An arginine on one of the target's helices, met by both charged and aromatic side chains of the binder, is the most distinctive residue of this largely helical site. The target is a DUF1492 domain-containing protein from Erysipelotrichales, possibly a single domain of it, and the binder is a 71-residue minibinder. All structures and binding effects here are computed rather than measured, and may be mistaken.

Target sequence: MRYNKIDRNLSVLKVNLILERFRNLILSQDYLLKNKLHTNTGIIKFSDNKNNDYEKQLINKIVASDQEIKLIKDVLIAVDKLPYKQRYIITEIYIRNKDIEKLKKQINGFTKCYHDALFSLAVNLDIVEYIE

Starting binder sequence: MATREEKLKKVKRQLEQYKKQRKDLREVLKKAKESPGPDSESRKAWLKEILQFFEDIIEFLEEVKEILESA

Co-folded model of the target and the binder:
């Protein structure tokens, strides 16, 4: 029952889906940090209404599942294992939310390095797909 | 989730989970400091940046917790 043939395209597709979920989670947490800056100024006071939209909006945004918080850590550990150029590309796209088309113009060999990074992440996350 | 008590319980659980994951990432940084290599400085800088992201979230949630605990 041993699979000996890697389905690289399916592995990369699967990682891409996971990284898009990770990106959305990172953006959600970045929103929390922006609201922290407003709270930390000490100038912004709670309005006359205890149930104002700010508090409700904040609470709704900080609710992440245990699995989502673990996913963030697992992806970050997998990215840490990448060689520098691969780690840089993944970080720019999925953590710093940079425009892929702009990065393509700035980085020599972007497409190959990006695809290699996605496959390396499939290996690091133990989600490589095989041809049956 | 509507009540103050339900919100506080969720914040406490999120704090627990972020602190657990921060501990794992701290171990990764510790091992990176012990393993010199050609990418060592860039990797350590990256891990410190990532850990700061977790520290900021934890600090924010501690403040939210304090707000919810003050009646």
């Amino acid at each position: 029952m041993r699979y000996n043939k890697i389905d690289r395209n399916l592995s990369v597709l699967k990682v891409n889906l996971i990284l898009e979920r990770f990106r959305n989670l990172i953006l959600s947490q970045d929103y929390l940090l922006k609201n922290k800056l407003h709270t930390n100024t000490g100038i912004i006071k709670f309005s006359d209404n205890k149930n104002n939209d700010y508090e409700k909006q904040l609470i709704n945004k900080i609710v992440a599942s245990d699995q989502e918080i673990k996913l963030i850590k697992d992806v970050l550990i997998a990215v840490d294992k990448l060689p520098y150029k691969q780690r840089y590309i993944i970080t720019e796209i999925y953590i710093r939310n940079k425009d892929i088309e702009k990065l393509k113009k700035q980085i020599n060999g972007f497409t190959k390095c990006y695809h290699d990074a996605l496959f390396s992440l499939a290996v690091n996350l133990d989600i490589v797909e095989y041809i049956e | 989730m509507a009540t103050r008590e339900e919100k506080l319980k969720k914040v406490k659980r999120q704090l627990e989970q972020y602190k657990k994951q921060r501990k794992d990432l701290r171990e990764v940084l510790k091992k990176a400091k012990e393993s010199p290599g050609p990418d060592s400085e860039s990797r350590k800088a990256w891990l410190k940046e990532i850990l700061q992201f977790f520290e900021d979230i934890i600090e924010f949630l501690e403040e939210v917790k304090e707000i919810l605990e003050s009646a």

That arginine is the target's Arg87. The binder approaches the site with two helices and the loop between them. Its first helix runs past the target's Ile59, Val63, Asp66, Ile69 and Lys73, while its second reaches from Tyr84 and Arg87 across Leu76 to Leu33. Each variant carries one or two binder swaps and is compared with the parent sequence, meaning the best design up to that point.

Against the target, the F53D variant is predicted to perform far worse than the parent sequence. The binder's Phe53, on the second helix, rests against the target's Ile26, Gln29 and Leu33, whereas the aspartate variant cannot be placed reliably. A small, charged side chain probably leaves this mostly nonpolar patch uncovered and is costly to strip of water.

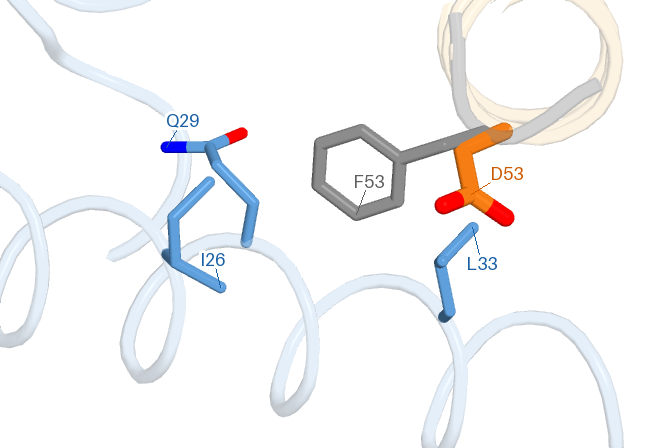
F53D overlaid on the earlier pose near the target's Ile26, Gln29 and Leu33, with the old side chain gray, the new one orange and target residues blue. Here and below, any dashes link polar atoms that lie close in one sampled model; some don't hold up in repeat predictions, and the text doesn't count them.

The complex with the D56F variant is predicted to be much weaker than that of the parent sequence. Asp56, on the binder's second helix, lies against the target's Leu33, and with phenylalanine no dependable binding mode emerges. A ring might seem a natural partner for leucine, and the original contact does not explain the loss.

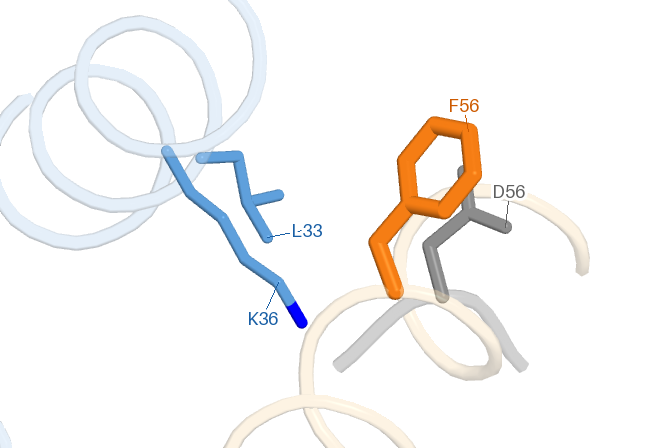
D56F with the target's Leu33 and Lys36.

Predicted binding of the E49L variant is severely impaired. Glu49, also on the binder's second helix, forms a salt bridge with the target's Arg96. Leucine cannot pair with a charge, and the variant's position on the target is uncertain, which suggests that the bridge helps to anchor the binder.

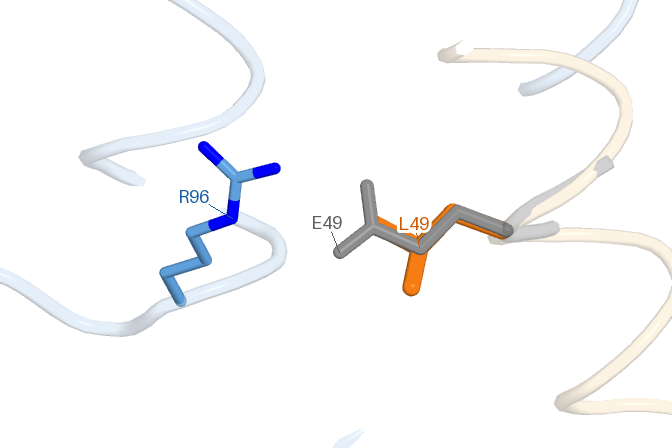
E49L overlaid on the earlier pose beside the target's Arg96.

L25F counts as a gain for predicted binding. On the binder's first helix, Leu25 touches the target's Lys73, whereas Phe25 lies against Leu76 and Ile77. The larger ring plausibly benefits from reaching these fully nonpolar side chains. Nearby, the binder's Gln21 gains a hydrogen bond to the backbone of target Ile69, while its Tyr18 loses one to target Gln29. L25F enters the parent sequence.

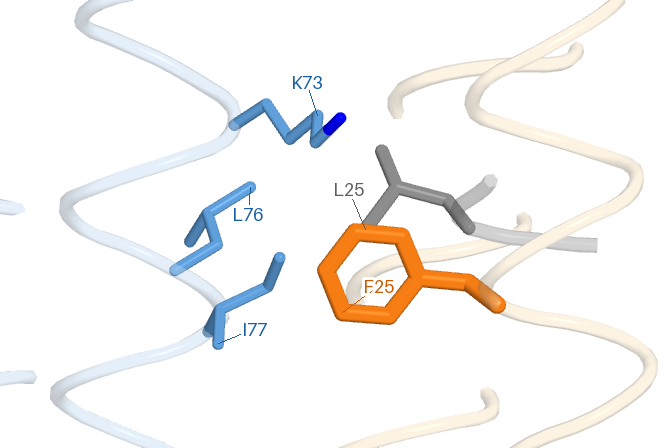
L25F with the target's Lys73, Leu76 and Ile77.

Introduced into the parent sequence, W46V+I57H produces a large loss in predicted binding. Both positions are on the binder's second helix. Trp46 spreads over the target's Leu76, Val79, Asp80, Arg87 and Thr91 and hydrogen-bonds to Thr91, while Ile57 meets Gln29. The variant yields no trustworthy complex. Valine is probably too small to replace the indole ring, but this pair does not separate the two swaps.

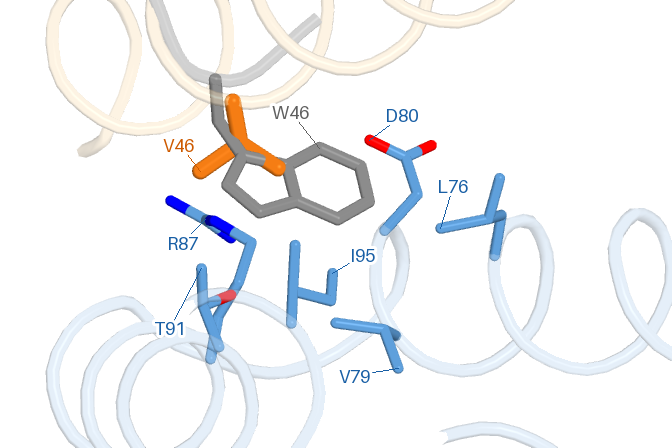
W46V overlaid on the earlier pose among the target's Leu76, Val79, Asp80, Arg87, Thr91 and Ile95.

The E49R variant is expected to bind the target far less well. Reversing the charge removes the bridge to the target's Arg96, and the binder's Arg49 instead contacts Ile26 and Ile95 and pairs with Asp30. The binder shifts, and its Arg13 loses a salt bridge to target Asp66. The new ion pair evidently does not make up for those lost.

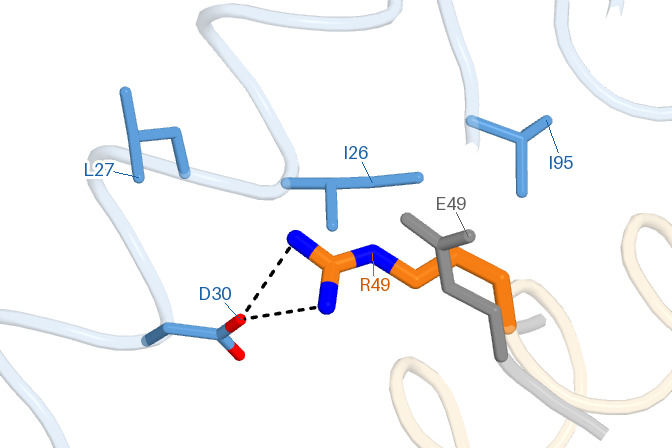
E49R with the target's Ile26, Leu27, Asp30 and Ile95, the old binder overlaid on the new pose.

The R43I+L61I variant performs about on par with the parent sequence in the prediction. On the binder's second helix, Arg43 bridges to the target's Asp80 and leans on Arg87, whereas Ile43 makes nonpolar contact with Leu76 and Asp80. Ile61 meets the target's Ile62, which Leu61 only grazes. The binder shifts and again loses its bridge to target Asp66. Added packing may offset the lost ion pairs, and neither swap is kept.

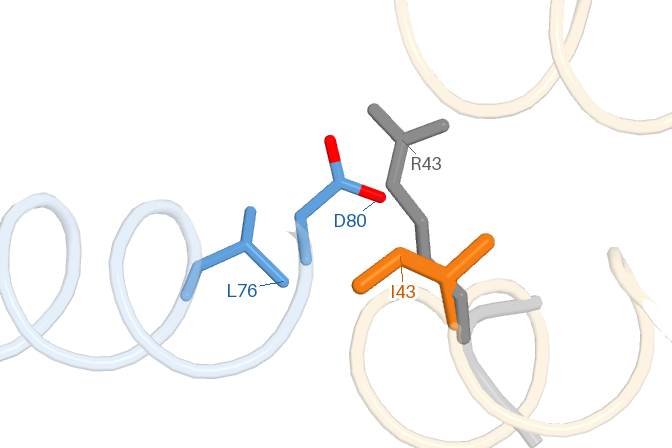
R43I with the target's Leu76 and Asp80, the old binder overlaid on the new pose.

The modelled complex with the F53W variant is tighter than that of the parent sequence. The binder's Trp53 keeps the phenylalanine's contacts with the target's Ile26 and Gln29, extends to Ile72 and hydrogen-bonds to Asp30. The binder's Tyr18 also regains its bond to target Gln29. Tryptophan appears to suit a nonpolar patch with an acidic edge because it offers both a broad ring and an NH donor. F53W joins L25F in the parent sequence.

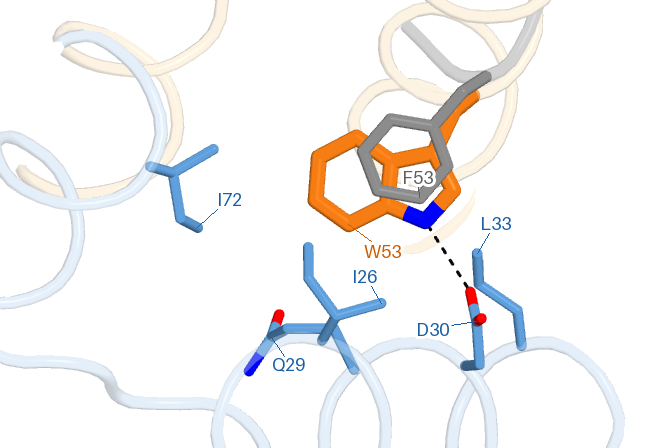
F53W with the target's Ile26, Gln29, Asp30, Leu33 and Ile72.

Predicted binding of the S42P variant is essentially unchanged. Ser42, early in the binder's second helix, touches the target's Tyr84 and hydrogen-bonds to Arg87. Proline keeps the tyrosine contact but has no hydroxyl for the bond, which therefore seems dispensable. Proline is also often tolerated near the start of a helix. The parent sequence retains serine.

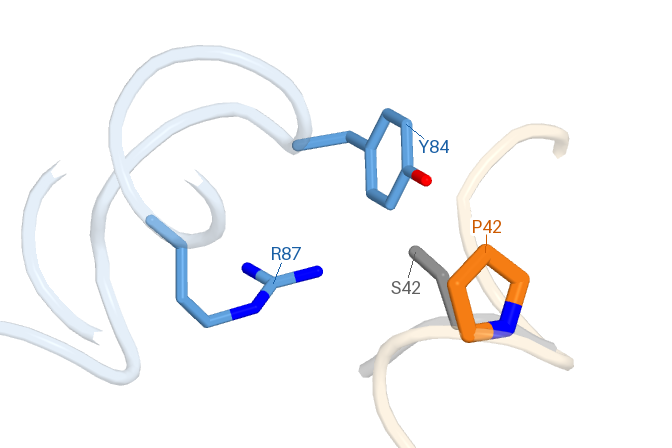
S42P with the target's Tyr84 and Arg87.

K7F+Q14N comes out ahead in predicted binding. On the binder's first helix, Lys7 touches only the target's Ile59, whereas Phe7 sits among Phe46, Ile59, Ile62 and Val63. Asn14 keeps the contacts of Gln14 with the target's Val63 and Ile69, but its shorter amide bonds to the backbone of Ala64 instead of Ile62. Burying a ring in that hydrophobic cluster is a plausible source of the gain, although neither swap is tested alone. Both are carried forward.

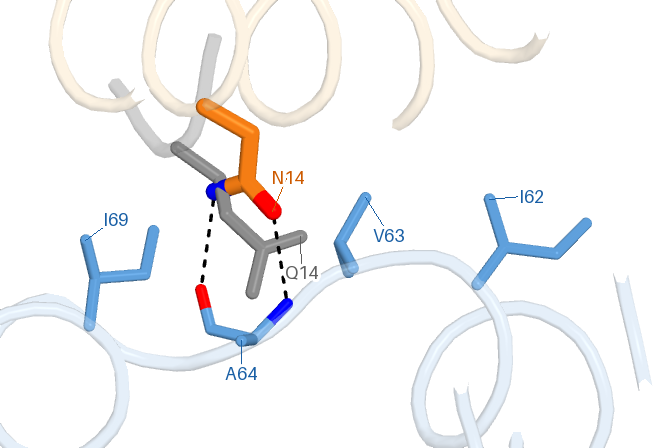
Q14N with the target's Ile62, Val63, Ala64 and Ile69.

In this updated parent sequence, E49K produces a large drop in computed binding. The binder's Lys49 gives up the glutamate's bridge to the target's Arg96 and lies against Leu27 and Ile95. The binder moves, its Phe7 and Lys10 leave target Val63, and its Arg13 no longer pairs with target Asp66. Losing the acid at this position apparently unsettles the other helix as well.

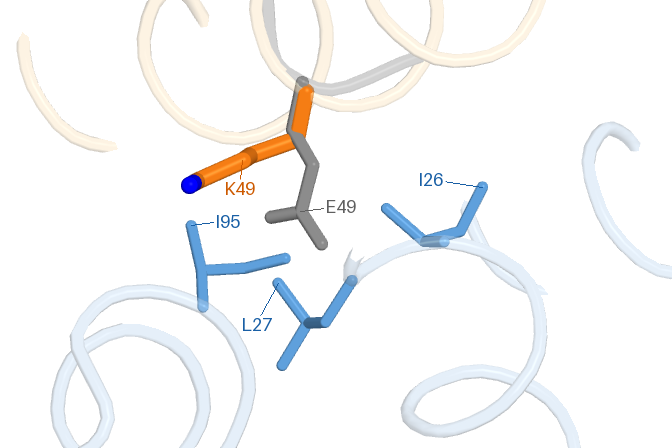
E49K with the target's Ile26, Leu27 and Ile95, the old binder overlaid on the new pose.

E49R, now tried in the newer parent sequence, is predicted to bind much more poorly. The binder's Arg49 contacts the target's Ile26, Leu27 and Ile95 and hydrogen-bonds to the Ile26 backbone. In the displaced pose, the binder's Phe7 trades target Ile62 and Val63 for Glu55 and Lys56. Leucine, lysine and arginine all remove the bridge to target Arg96, making its loss the likeliest shared cause.

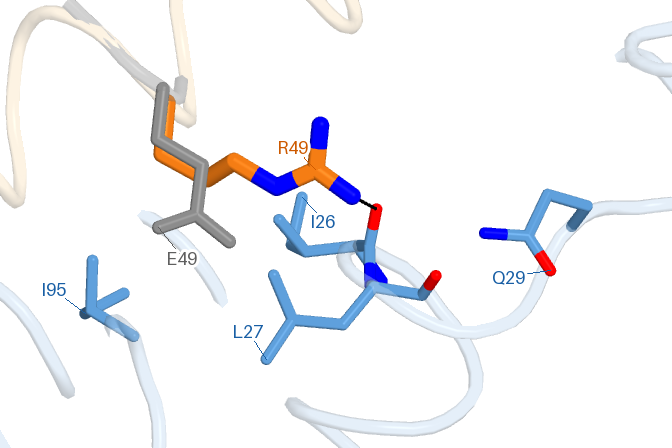
E49R with the target's Ile26, Leu27, Gln29 and Ile95, the old binder overlaid on the new pose.

Against the target, the M1G+I57V variant is predicted to perform much like the parent sequence. The binder's first residue makes no lasting target contact as either methionine or glycine. Ile57 rests on the target's Gln29, while the shorter Val57 only brushes Gln29 and Leu33. That position seems to tolerate a slightly smaller aliphatic side chain, and neither swap is adopted.

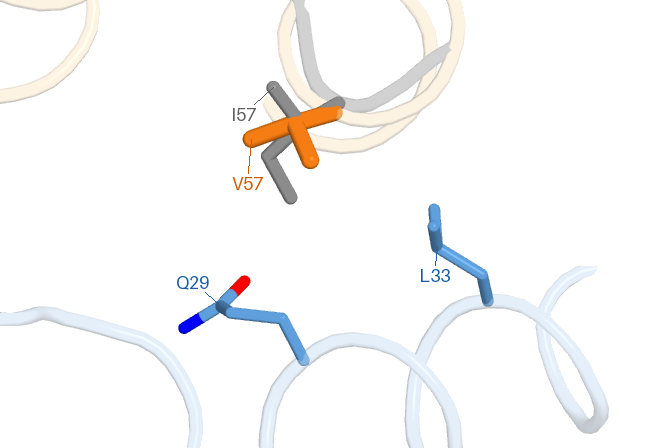
I57V with the target's Gln29 and Leu33.

The complex with the V28R variant is predicted to be about as tight as that of the parent sequence. Val28, on the binder's first helix, scarcely reaches the target's Asp80, whereas Arg28 forms a salt bridge with it and lies along Ile77. However, the binder's Asp24 loses its bridge to target Lys73. One ion pair may simply replace another, and valine stays.

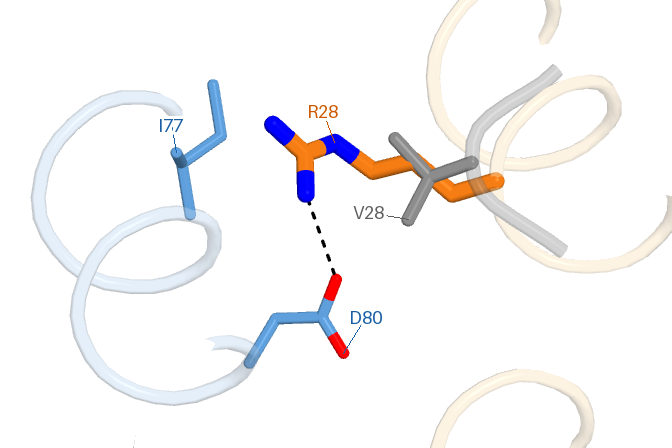
V28R with the target's Ile77 and Asp80.

Computed binding of the W46N variant is heavily impaired. The binder's Asn46 hydrogen-bonds to the target's Arg96 but loses the tryptophan's whole footprint on Leu76, Val79, Asp80, Arg87 and Thr91. The binder's Ser42 also loses its bond to target Arg87. This single swap isolates the position and suggests that a small polar group cannot stand in for the large ring, consistent with the earlier valine variant.

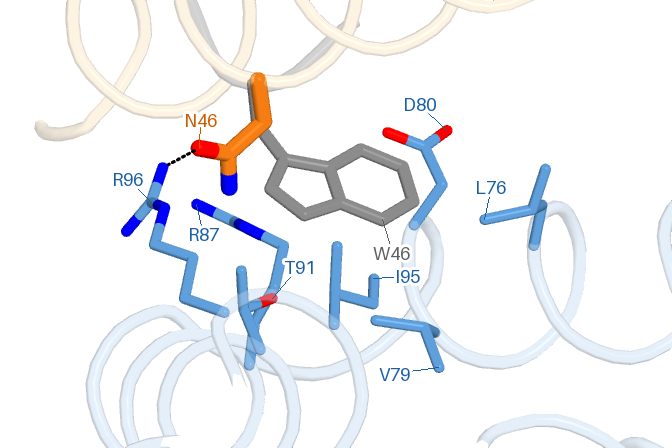
W46N with the target's Leu76, Val79, Asp80, Arg87, Thr91, Ile95 and Arg96.

E63K is roughly neutral for predicted binding. Glu63, late in the binder's second helix, has no persistent partner on the target, and Lys63 only skims the target's Asn40. Charge probably matters little at so peripheral a position, and the swap is not retained.

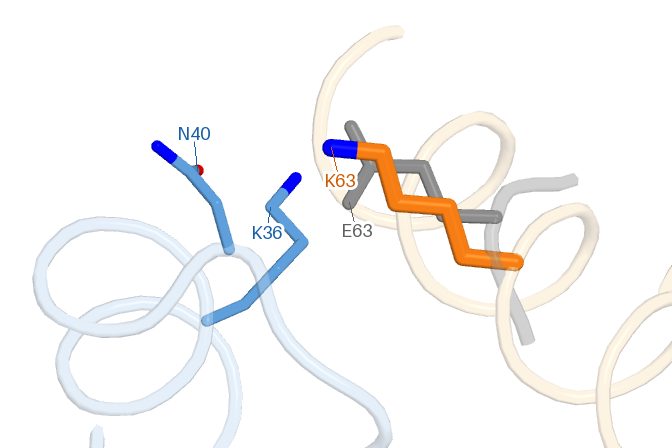
E63K with the target's Lys36 and Asn40.

Introduced into the parent sequence, Q17L+R43V produces a steep loss in predicted binding. On the binder's first helix, Leu17 keeps the glutamine's contact with the target's Ile69 but cannot hydrogen-bond to Asp66. The binder's Val43 forfeits the salt bridge to target Asp80 and makes only glancing contact there and at Arg87. The binder shifts, losing its Arg13 bridge to target Asp66 and the contacts of its Phe7 and Asn14 with target Val63. Because the variant containing R43I lost the Asp80 bridge at little net cost, that loss alone may not explain the result, and neither swap can be singled out.

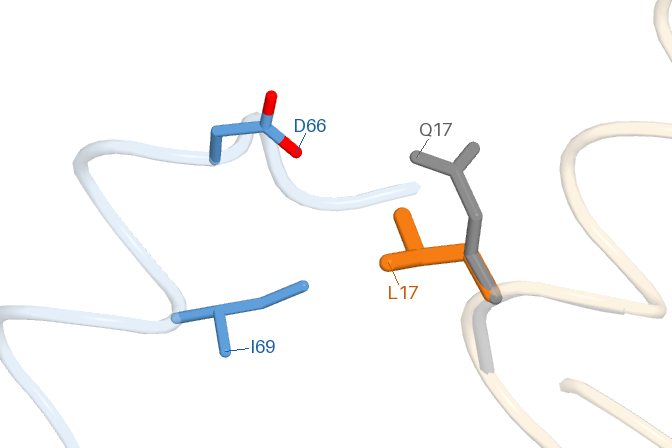
Q17L with the target's Asp66 and Ile69, the old binder overlaid on the new pose.

The best design overall is K7F+Q14N+L25F+F53W. It is predicted to bind far better than the starting design, and its interface is modelled with confidence.

Final binder sequence: MATREEFLKKVKRNLEQYKKQRKDFREVLKKAKESPGPDSESRKAWLKEILQWFEDIIEFLEEVKEILESA

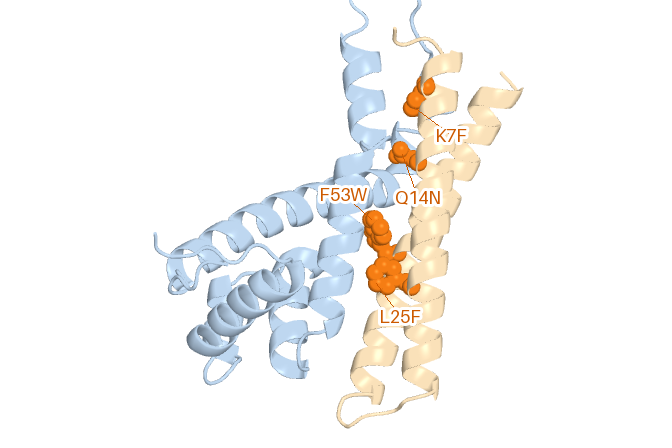
The final complex, with the target pale blue, the binder pale orange and side chains that differ from the start shown as orange spheres.

For this target, the predictions favor large aromatic side chains on the nonpolar patches, together with a well-placed acid. The binder's second helix needs Trp46 over the target's Leu76, Val79, Arg87 and Thr91, and Glu49 opposite Arg96. It does best with Trp53, which covers the target's Ile26 and Ile72 while bonding to Asp30. On the first helix, the predictions prefer Phe25 against the target's Leu76 and Ile77. They also favor, as a pair, Phe7 in the cluster around the target's Phe46 and Asn14 at the backbone of its Ala64.

The predictions argue against small residues at binder position 46, aspartate at 53, leucine or a positive charge at 49, phenylalanine at 56, and leucine at 17 combined with valine at 43. The swaps tried at binder positions 1, 28, 42 and 63, and valine at 57, appear tolerated but bring no advantage. New contacts are no sure sign of progress, since every variant that displaces the binder gains some and none is predicted to bind better.